Client: The target is an SseB protein N-terminal domain-containing protein from Thermomonosporaceae, with this sequence: MNQPPAEAPVPQQGPRPYDRQRYEELTQRLGRALLEVAPAGWRRIDLTVLLLAGVGDLRLTVIMPDGSSPAVDPPRECMPVAAELRSMMYRPDEGTWFGLRFMMDPPSAYWISFNGDFDPGWDPPVPPETWAGDLAVFPRADEHIPGWLRERLGQTAGAGGR

The starting minibinder is: MIEKLRVTVEFDFEKEELKVEMDPNASPELQKKAQAFIDERKEQVRKALEEGDYDGVADLLPLNIPPGAPGKPKPEKVELVFFDFDADEELQ

Computed backbone of the complex, before any changes:
């Protein structure tokens, strides 16, 4: 049995109904997970999550009062939490978001925003089949597919002489 | 029983202005705290805009798209949440 550990898959969740209480629980859970890893005395915590069906990317920046930015690994728990948020925020025909940004900046508890409209800027880029796979799980009506996304799909948007 | 106040902050990329909608049902103390924080953040955004520091504006709100991006994006909404930390400190 010499198989190296597989990379942990991003949980695959299809659309689920929105639940306000669950939304609040999940966003609070993001905050608690971040507080567990942040160095004592942090000034700002800034998390970005990029997510598609089957792939995810977490980027975490912590700023200290002196302006330094210590290296802090994002908590793995943030990925399944974000995936559940993404599933329940899906709106039929309109889709779901591709990125969220979550910031803790005292004295506020947190800020959160979602990107459903703009190219999230995967680096390295994800392949076209990953975008197509995401749209199979979270379908959009044609008018709600942004132009940048049509380009990444390798674009069947052209009605190719049919 | 932790009281939360939700604030929607909307940044208008064309006017370079913030629009703020605060939950009217929160306690006056929490509303006052939130308003003071928002007023300070508005001033920080105003200064960043004067300097043309669009990445700084995006980090202050925070936005997924910095101001000045091509295509004149629609206003971006950000949800800001406050709660009373003193009441919350004993939660798990």
């Amino acid at each position: 049995m010499n198989q190296p550990p597989a990379e942990a898959p991003v949980p695959q969740q299809g659309p689920r109904p929105y639940d306000r209480q669950r939304y609040e629980e999940l966003t609070q859970r993001l905050g608690r997970a971040l507080l567990e890893v942040a160095p004592a005395g942090w000034r700002r915590i800034d998390l970005t999550v990029l997510l598609l069906a089957g792939v995810g990317d977490l980027r975490l920046t912590v700023i200290m009062p002196d302006g330094s930015s210590p290296a802090v690994d994002p908590p793995r728990e943030c990925m399944p939490v974000a995936a559940e948020l993404r599933s329940m925020m899906y709106r039929p025909d309109e889709g779901t978001w591709f990125g969220l940004r979550f910031m803790m900046d005292p004295p506020s508890a947190y800020w959160i925003s979602f990107n459903g409209d703009f190219d999230p800027g995967w680096d390295p880029p994800v392949p076209p089949e990953t975008w197509a796979g995401d749209l199979a799980v979270f379908p959009r009506a044609d008018e709600h597919i942004p132009g940048w996304l049509r380009e990444r799909l390798g674009q069947t948007a052209g009605a190719g002489g049919r | 029983m932790i009281e939360k106040l939700r604030v929607t902050v909307e940044f208008d990329f064309e006017k370079e202005e913030l629009k703020v909608e605060m939950d009217p049902n929160a306690s006056p103390e929490l509303q006052k705290k939130a308003q003071a924080f928002i007023d300070e953040r508005k001033e920080q955004v105003r200064k960043a805009l004067e300097e043309g520091d669009y990445d700084g504006v995006a980090d202050l709100l925070p936005l997924n798209i910095p101001p000045g991006a091509p295509g004149k994006p629609k206003p971006e909404k950000v949800e800001l949440v406050f709660f009373d930390f003193d009441a919350d400190e004993e939660l798990q």

Consultant: Every structure and binding outcome here is a prediction from modelled complexes, not a measurement.

Client: Is the binder predicted to bind the target better with P73A/V81I?

Consultant: Yes, better. In the binder's third strand, I81 keeps valine's backbone hydrogen bonds to target A109 and Y110 and still rests against Y110. Loop residue 73 loses most of its contact with target F118. The larger isoleucine may fit Y110 better, but neither substitution can be credited alone. This variant becomes the reference.

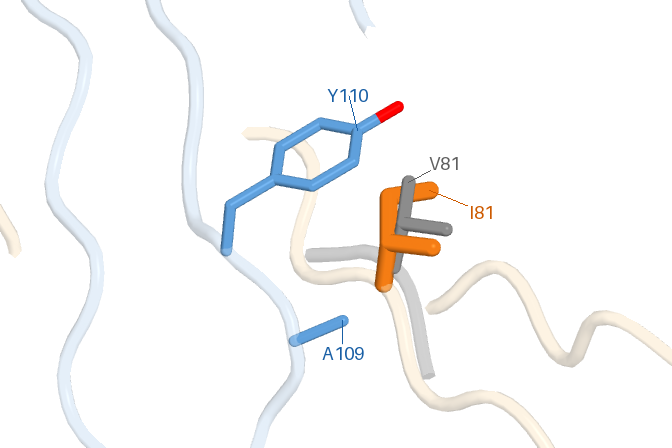
V81I beside target A109 and Y110, with the old side chain gray, the new one orange and target residues blue. Dashes in these pictures mark polar contacts in a single prediction; some don't hold up in repeat predictions, and the text doesn't count them.

Client: Is predicted binding better after K4I/L80Y, or not?

Consultant: It's far worse, and no reliable complex emerges. In the reference, K4 on the first strand forms a salt bridge with target E24, and L80 on the third lies against target W111. Losing the charge or crowding the tryptophan could be responsible.

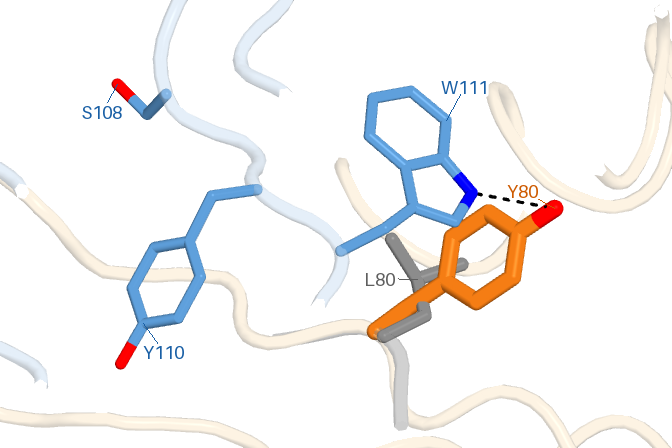
L80Y with target S108, Y110 and W111.

Client: Explain whether K72I/K74E is expected to gain or lose affinity compared with the reference.

Consultant: It loses predicted affinity. In the binder's long loop, K72 leans on target F118 and K74 forms a salt bridge with target D117. Both replacements only graze F118, and the bridge is gone. Reversing the charge near an aspartate is a plausible cost, though the substitutions aren't separated.

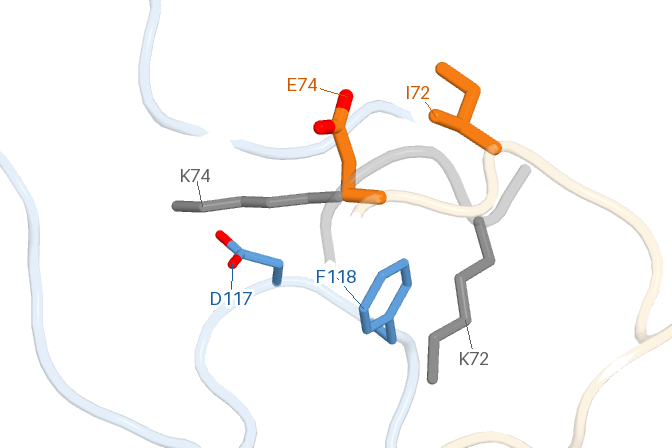
K72I and K74E with target D117 and F118.

Client: Identify the predicted impact of D59P/N64D on binding strength.

Consultant: It decreases sharply, leaving no dependable pose. The reference's D59, in the second helix, pairs with target R101, while loop residue N64 hydrogen-bonds to target S113. Proline removes the charge and may distort the helix, and aspartate lacks asparagine's hydrogen-donating amide. Either could matter.

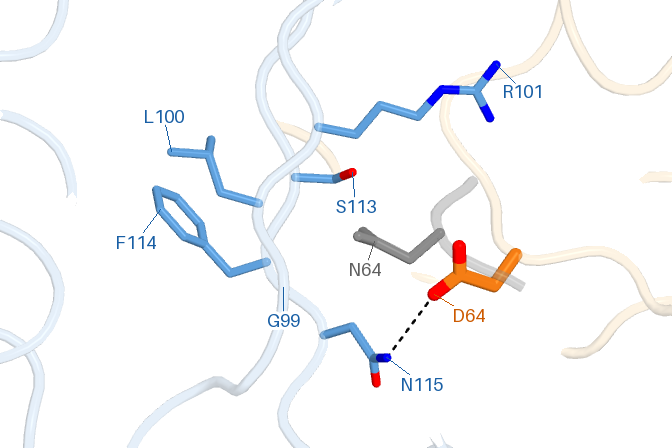
N64D among target G99, L100, R101, S113, F114 and N115.

Client: Is N64D alone predicted to be worse at binding than the reference?

Consultant: Yes, far worse. D64 still touches target N115 but loses the hydrogen bonds to the backbone and side chain of target S113. The two residues are almost the same size, so this site probably prefers a neutral amide that can donate hydrogen bonds.

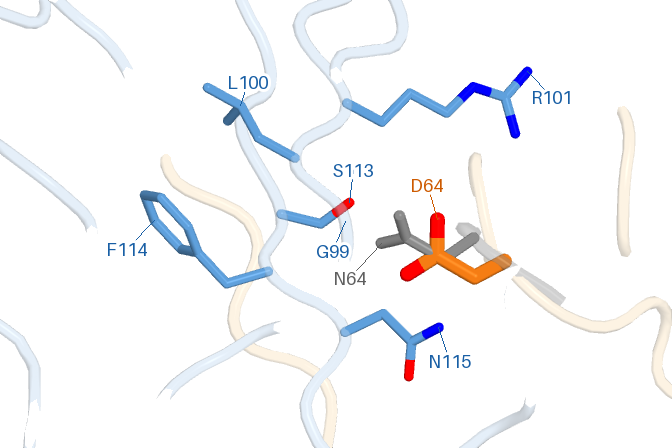
N64D with target S113, N115 and neighboring residues.

Client: Indicate whether V9A/N64D raises, lowers or preserves predicted binding.

Consultant: It lowers it greatly. Shortening V9, on the first strand, removes its contact with target W111. D64 touches target N115 and F118 but again has no hydrogen bond to S113. Since N64D is so costly alone, the effect of V9A is unclear.

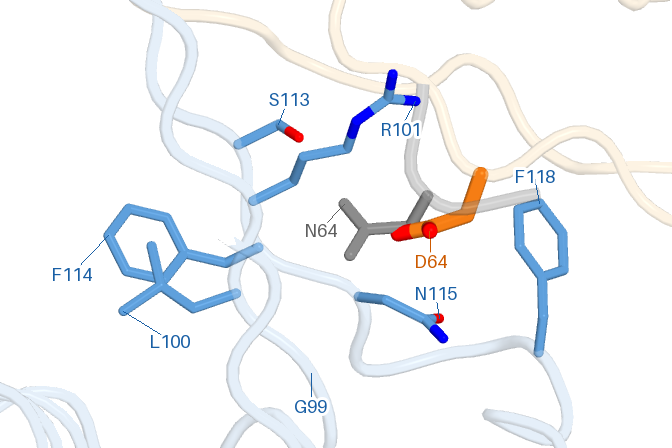
N64D near target R101, S113, N115 and F118.

Client: Does the binder bind better with V78T, according to the predictions?

Consultant: No, worse. This third-strand residue sits against target W111 and S113 before and after, though binder I81 loses its backbone bond to target A109. Threonine swaps a methyl for a hydroxyl, which probably suits the tryptophan's nonpolar face less well.

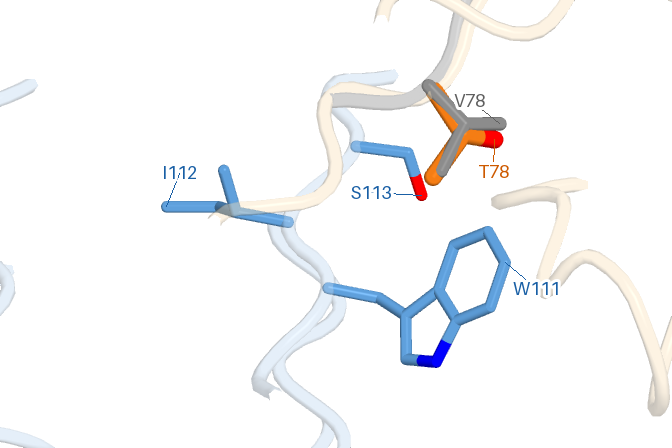
V78T with target W111, I112 and S113.

Client: Is modelled binding better after L60K, or not?

Consultant: It's much worse. L60, in the second helix, only brushes target M103 and W111, and K60 brushes just M103. Neighboring D59 trades its salt bridge with target R101 for one with target R44. The leucine may position this helix in a way that a charged residue cannot.

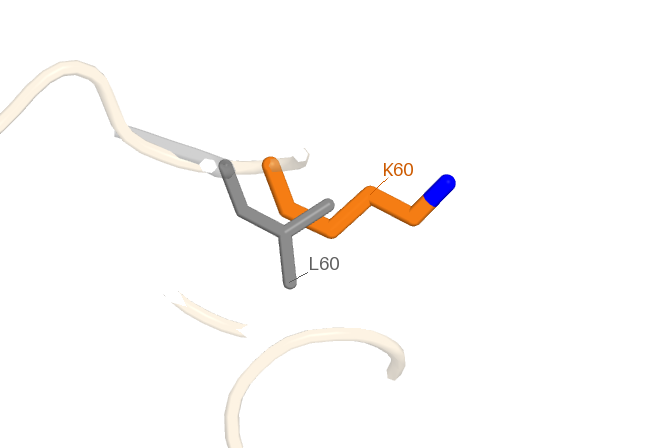
L60K, with no target residue near enough to draw.

Client: Does I65V/E79L gain or lose predicted affinity against the reference?

Consultant: It loses a great deal of predicted affinity, and the binder docks differently. Loop residue 65 still meets target F118. On the third strand, E79 hydrogen-bonds to target Y23 and pairs backbones with target I112, whereas L79 has no lasting contact. Leucine's inability to bond with Y23 may unsettle the strand, but I65V could contribute.

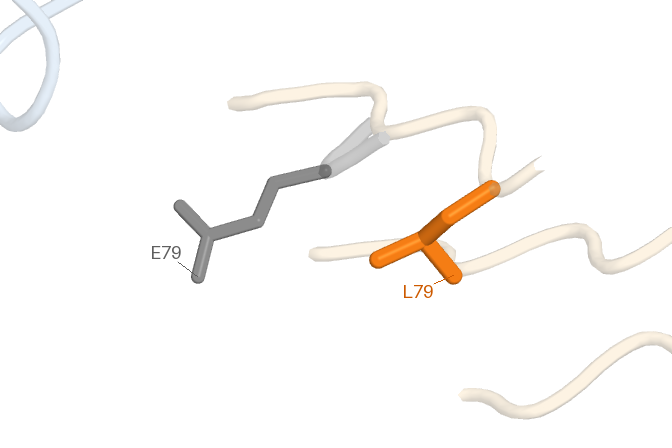
E79L, with the old binder laid onto the new pose and no target residue near enough to draw.

Client: What is the expected impact of K4R/G71F on binding strength?

Consultant: Predicted strength decreases. R4 gives up lysine's salt bridge with target E24, instead touching target Q28 and hydrogen-bonding to target Y110. Loop residue G71 skims target F118, while F71 finds no stable partner. The lost bridge or the loss of glycine's flexibility might explain it.

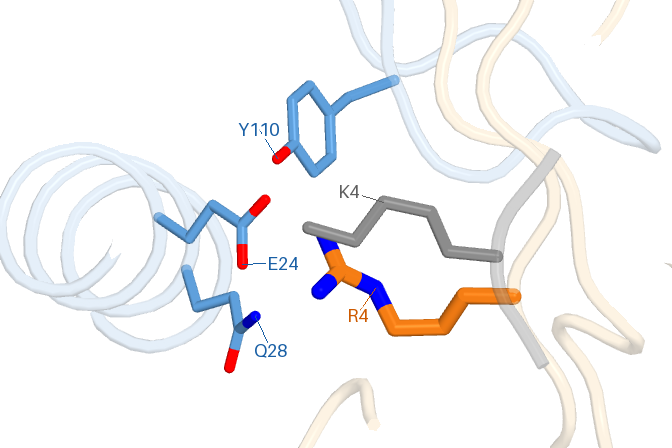
K4R with target E24, Q28 and Y110.

Client: Is L60H/I65V computed to bind worse than the reference?

Consultant: Yes, far worse. H60 loses leucine's light contact with target M103 and W111, while V65 stays against target F118. Together with L60K, this suggests that position 60 needs a hydrophobic residue, although I65V has not been seen alone.

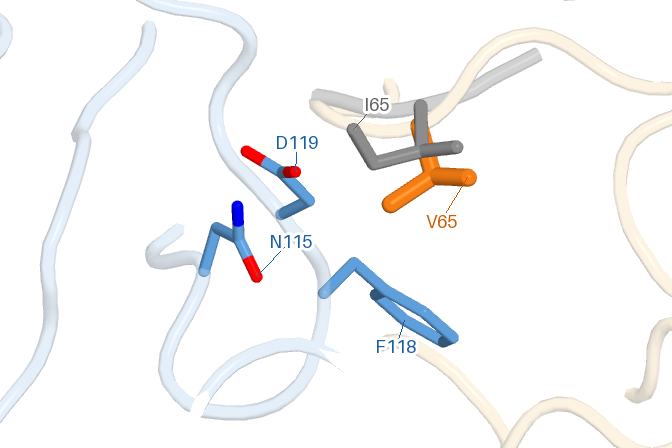
I65V with target N115, F118 and D119.

Client: Does R6Q raise, lower or preserve predicted binding?

Consultant: It lowers it. R6, on the first strand, forms a salt bridge with target E24 but also lies near the like-charged target R20. Q6 makes no persistent contact, so the attraction apparently outweighs the repulsion.

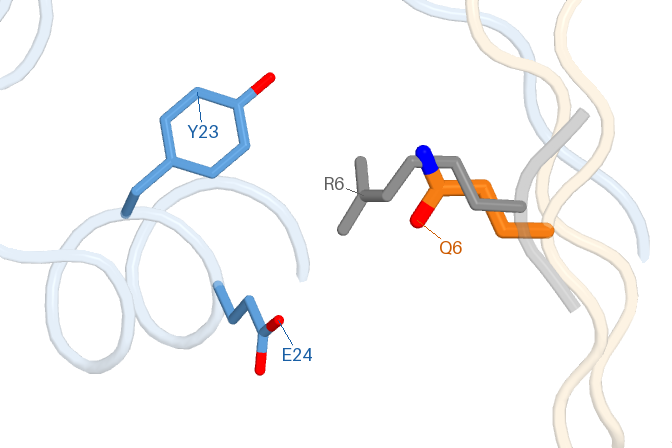
R6Q with target Y23 and E24.

Client: Is the binder expected to bind better with V78G?

Consultant: No, far worse, with no trustworthy pose. Glycine removes the side chain that covers target W111 and S113, and it tends to destabilize strands. Along with V78T, this points to a need for nonpolar bulk here.

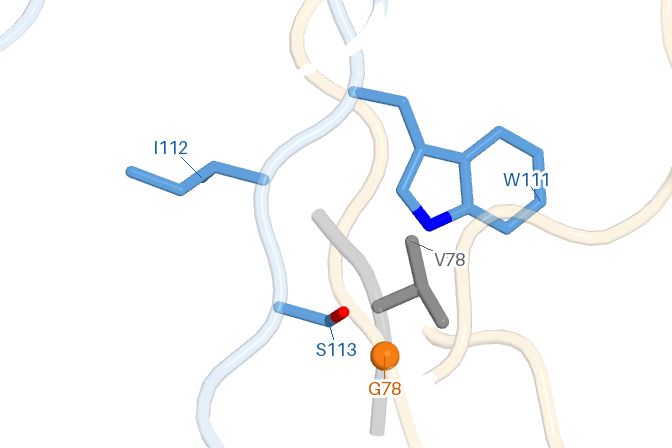
V78G with target W111, I112 and S113.

Client: Is predicted binding better after P62A, or not?

Consultant: Better, yes. Just past the second helix, A62 keeps proline's contacts with target R101, M103 and W111 and its backbone hydrogen bond to target S113. Those unchanged contacts don't explain the gain. Removing the ring may let the segment settle, since binder L61 now reaches W111. This variant is the new reference.

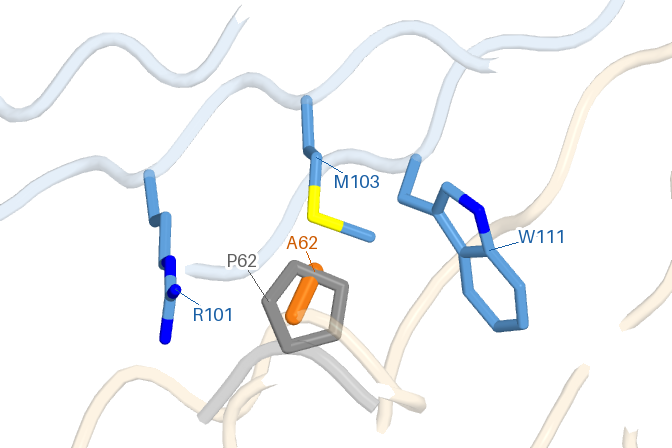
P62A with target R101, M103 and W111.

Client: Explain whether M1Q gains or loses computed affinity compared with the reference.

Consultant: Neither; predicted affinity is about the same. The binder's first residue has no regular contact with the target as methionine or glutamine. The reference stays.

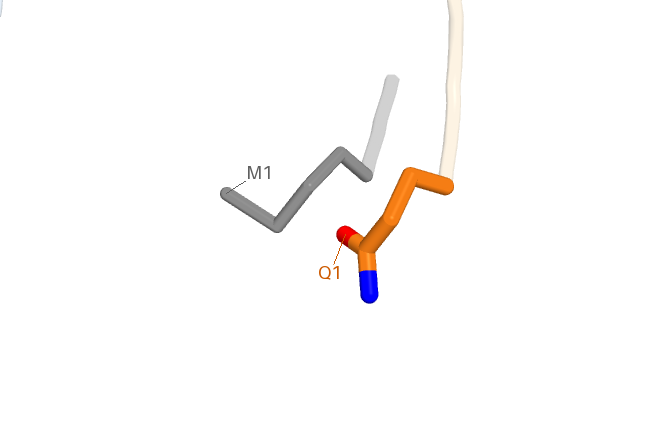
M1Q, with the old binder laid onto the new pose and no target residue near enough to draw.

Client: Identify the predicted impact of Q35R/A69Q on binding strength.

Consultant: It is essentially unaffected. Neither position 35, in the first helix, nor loop position 69 engages the target before or after. Binder P66 and A73 replace K72 against target F118, to no apparent benefit. The reference is unchanged.

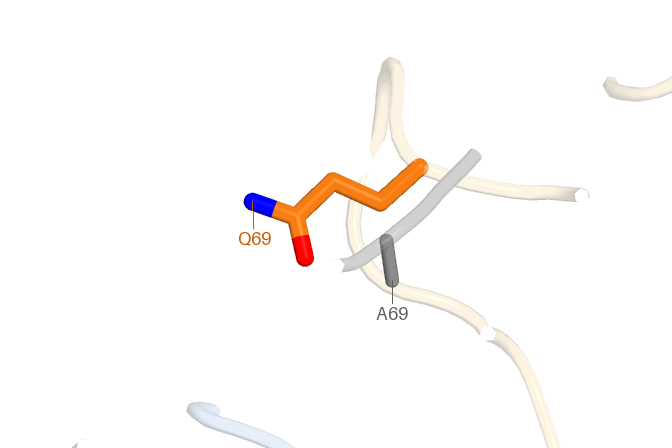
A69Q, with no target residue near enough to draw.

Client: With A62 in place, is N64D predicted to bind worse than the reference?

Consultant: Yes, worse, though less severely than before. N64 hydrogen-bonds to the backbone of target S113. D64 bonds instead to the backbone of target L100, touches target R101 and N115, and reaches S113 through its own backbone. These contacts may partly compensate, but the amide is still favored.

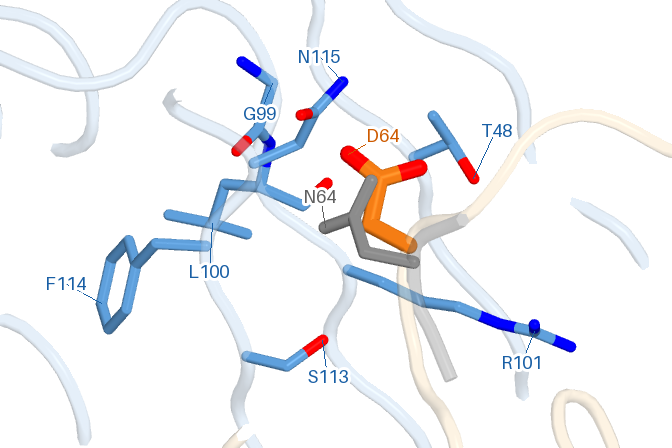
N64D with target L100, R101, S113, N115 and neighboring residues.

Client: Which design is best overall?

Consultant: The one carrying P62A/P73A/V81I. It is predicted to bind far better than the start, with a confidently modelled interface. Its sequence is: MIEKLRVTVEFDFEKEELKVEMDPNASPELQKKAQAFIDERKEQVRKALEEGDYDGVADLLALNIPPGAPGKAKPEKVELIFFDFDADEELQ

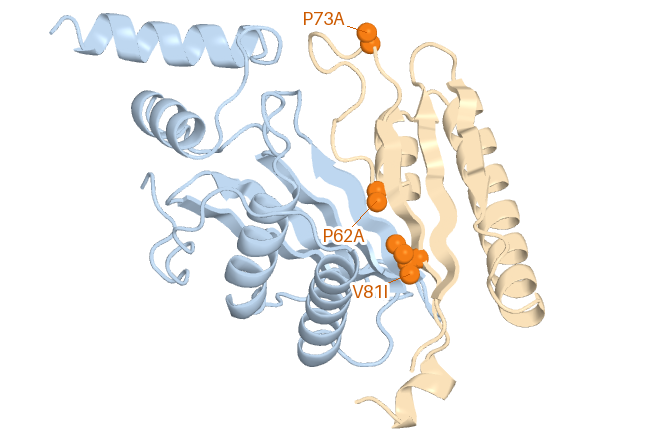
The final complex, with the target pale blue, the binder pale orange and side chains that differ from the start as orange spheres.

Client: What does this target want from a binder?

Consultant: The predictions favor a binder strand paired with the target's backbone from S108 to I112, here through E79, I81 and F83, with E79 also bonding to target Y23. They favor hydrophobic cover for target W111, supplied by V9, F37, L61, A62, V78 and L80. Of these, the evidence is clearest for valine at 78 and alanine over proline at 62. Isoleucine at 81 suits target Y110, though it shares its gain with P73A.

Around that center, the predictions favor asparagine at 64 for target S113, leucine at 60, and arginine at 6 opposite target E24. The salt bridges from binder R41 to target D105 and from binder D59 to target R101 persist in the best design, as does I65's contact with target F118, but their separate value is untested.

They disfavor aspartate at 64, threonine or glycine at 78, lysine at 60 and glutamine at 6. The losing substitutions at 4, 9, 59, 65, 71, 72, 74, 79 and 80, and histidine at 60, come only in pairs, so they are weaker warnings. Positions 1, 35 and 69 appear tolerant of the substitutions tried.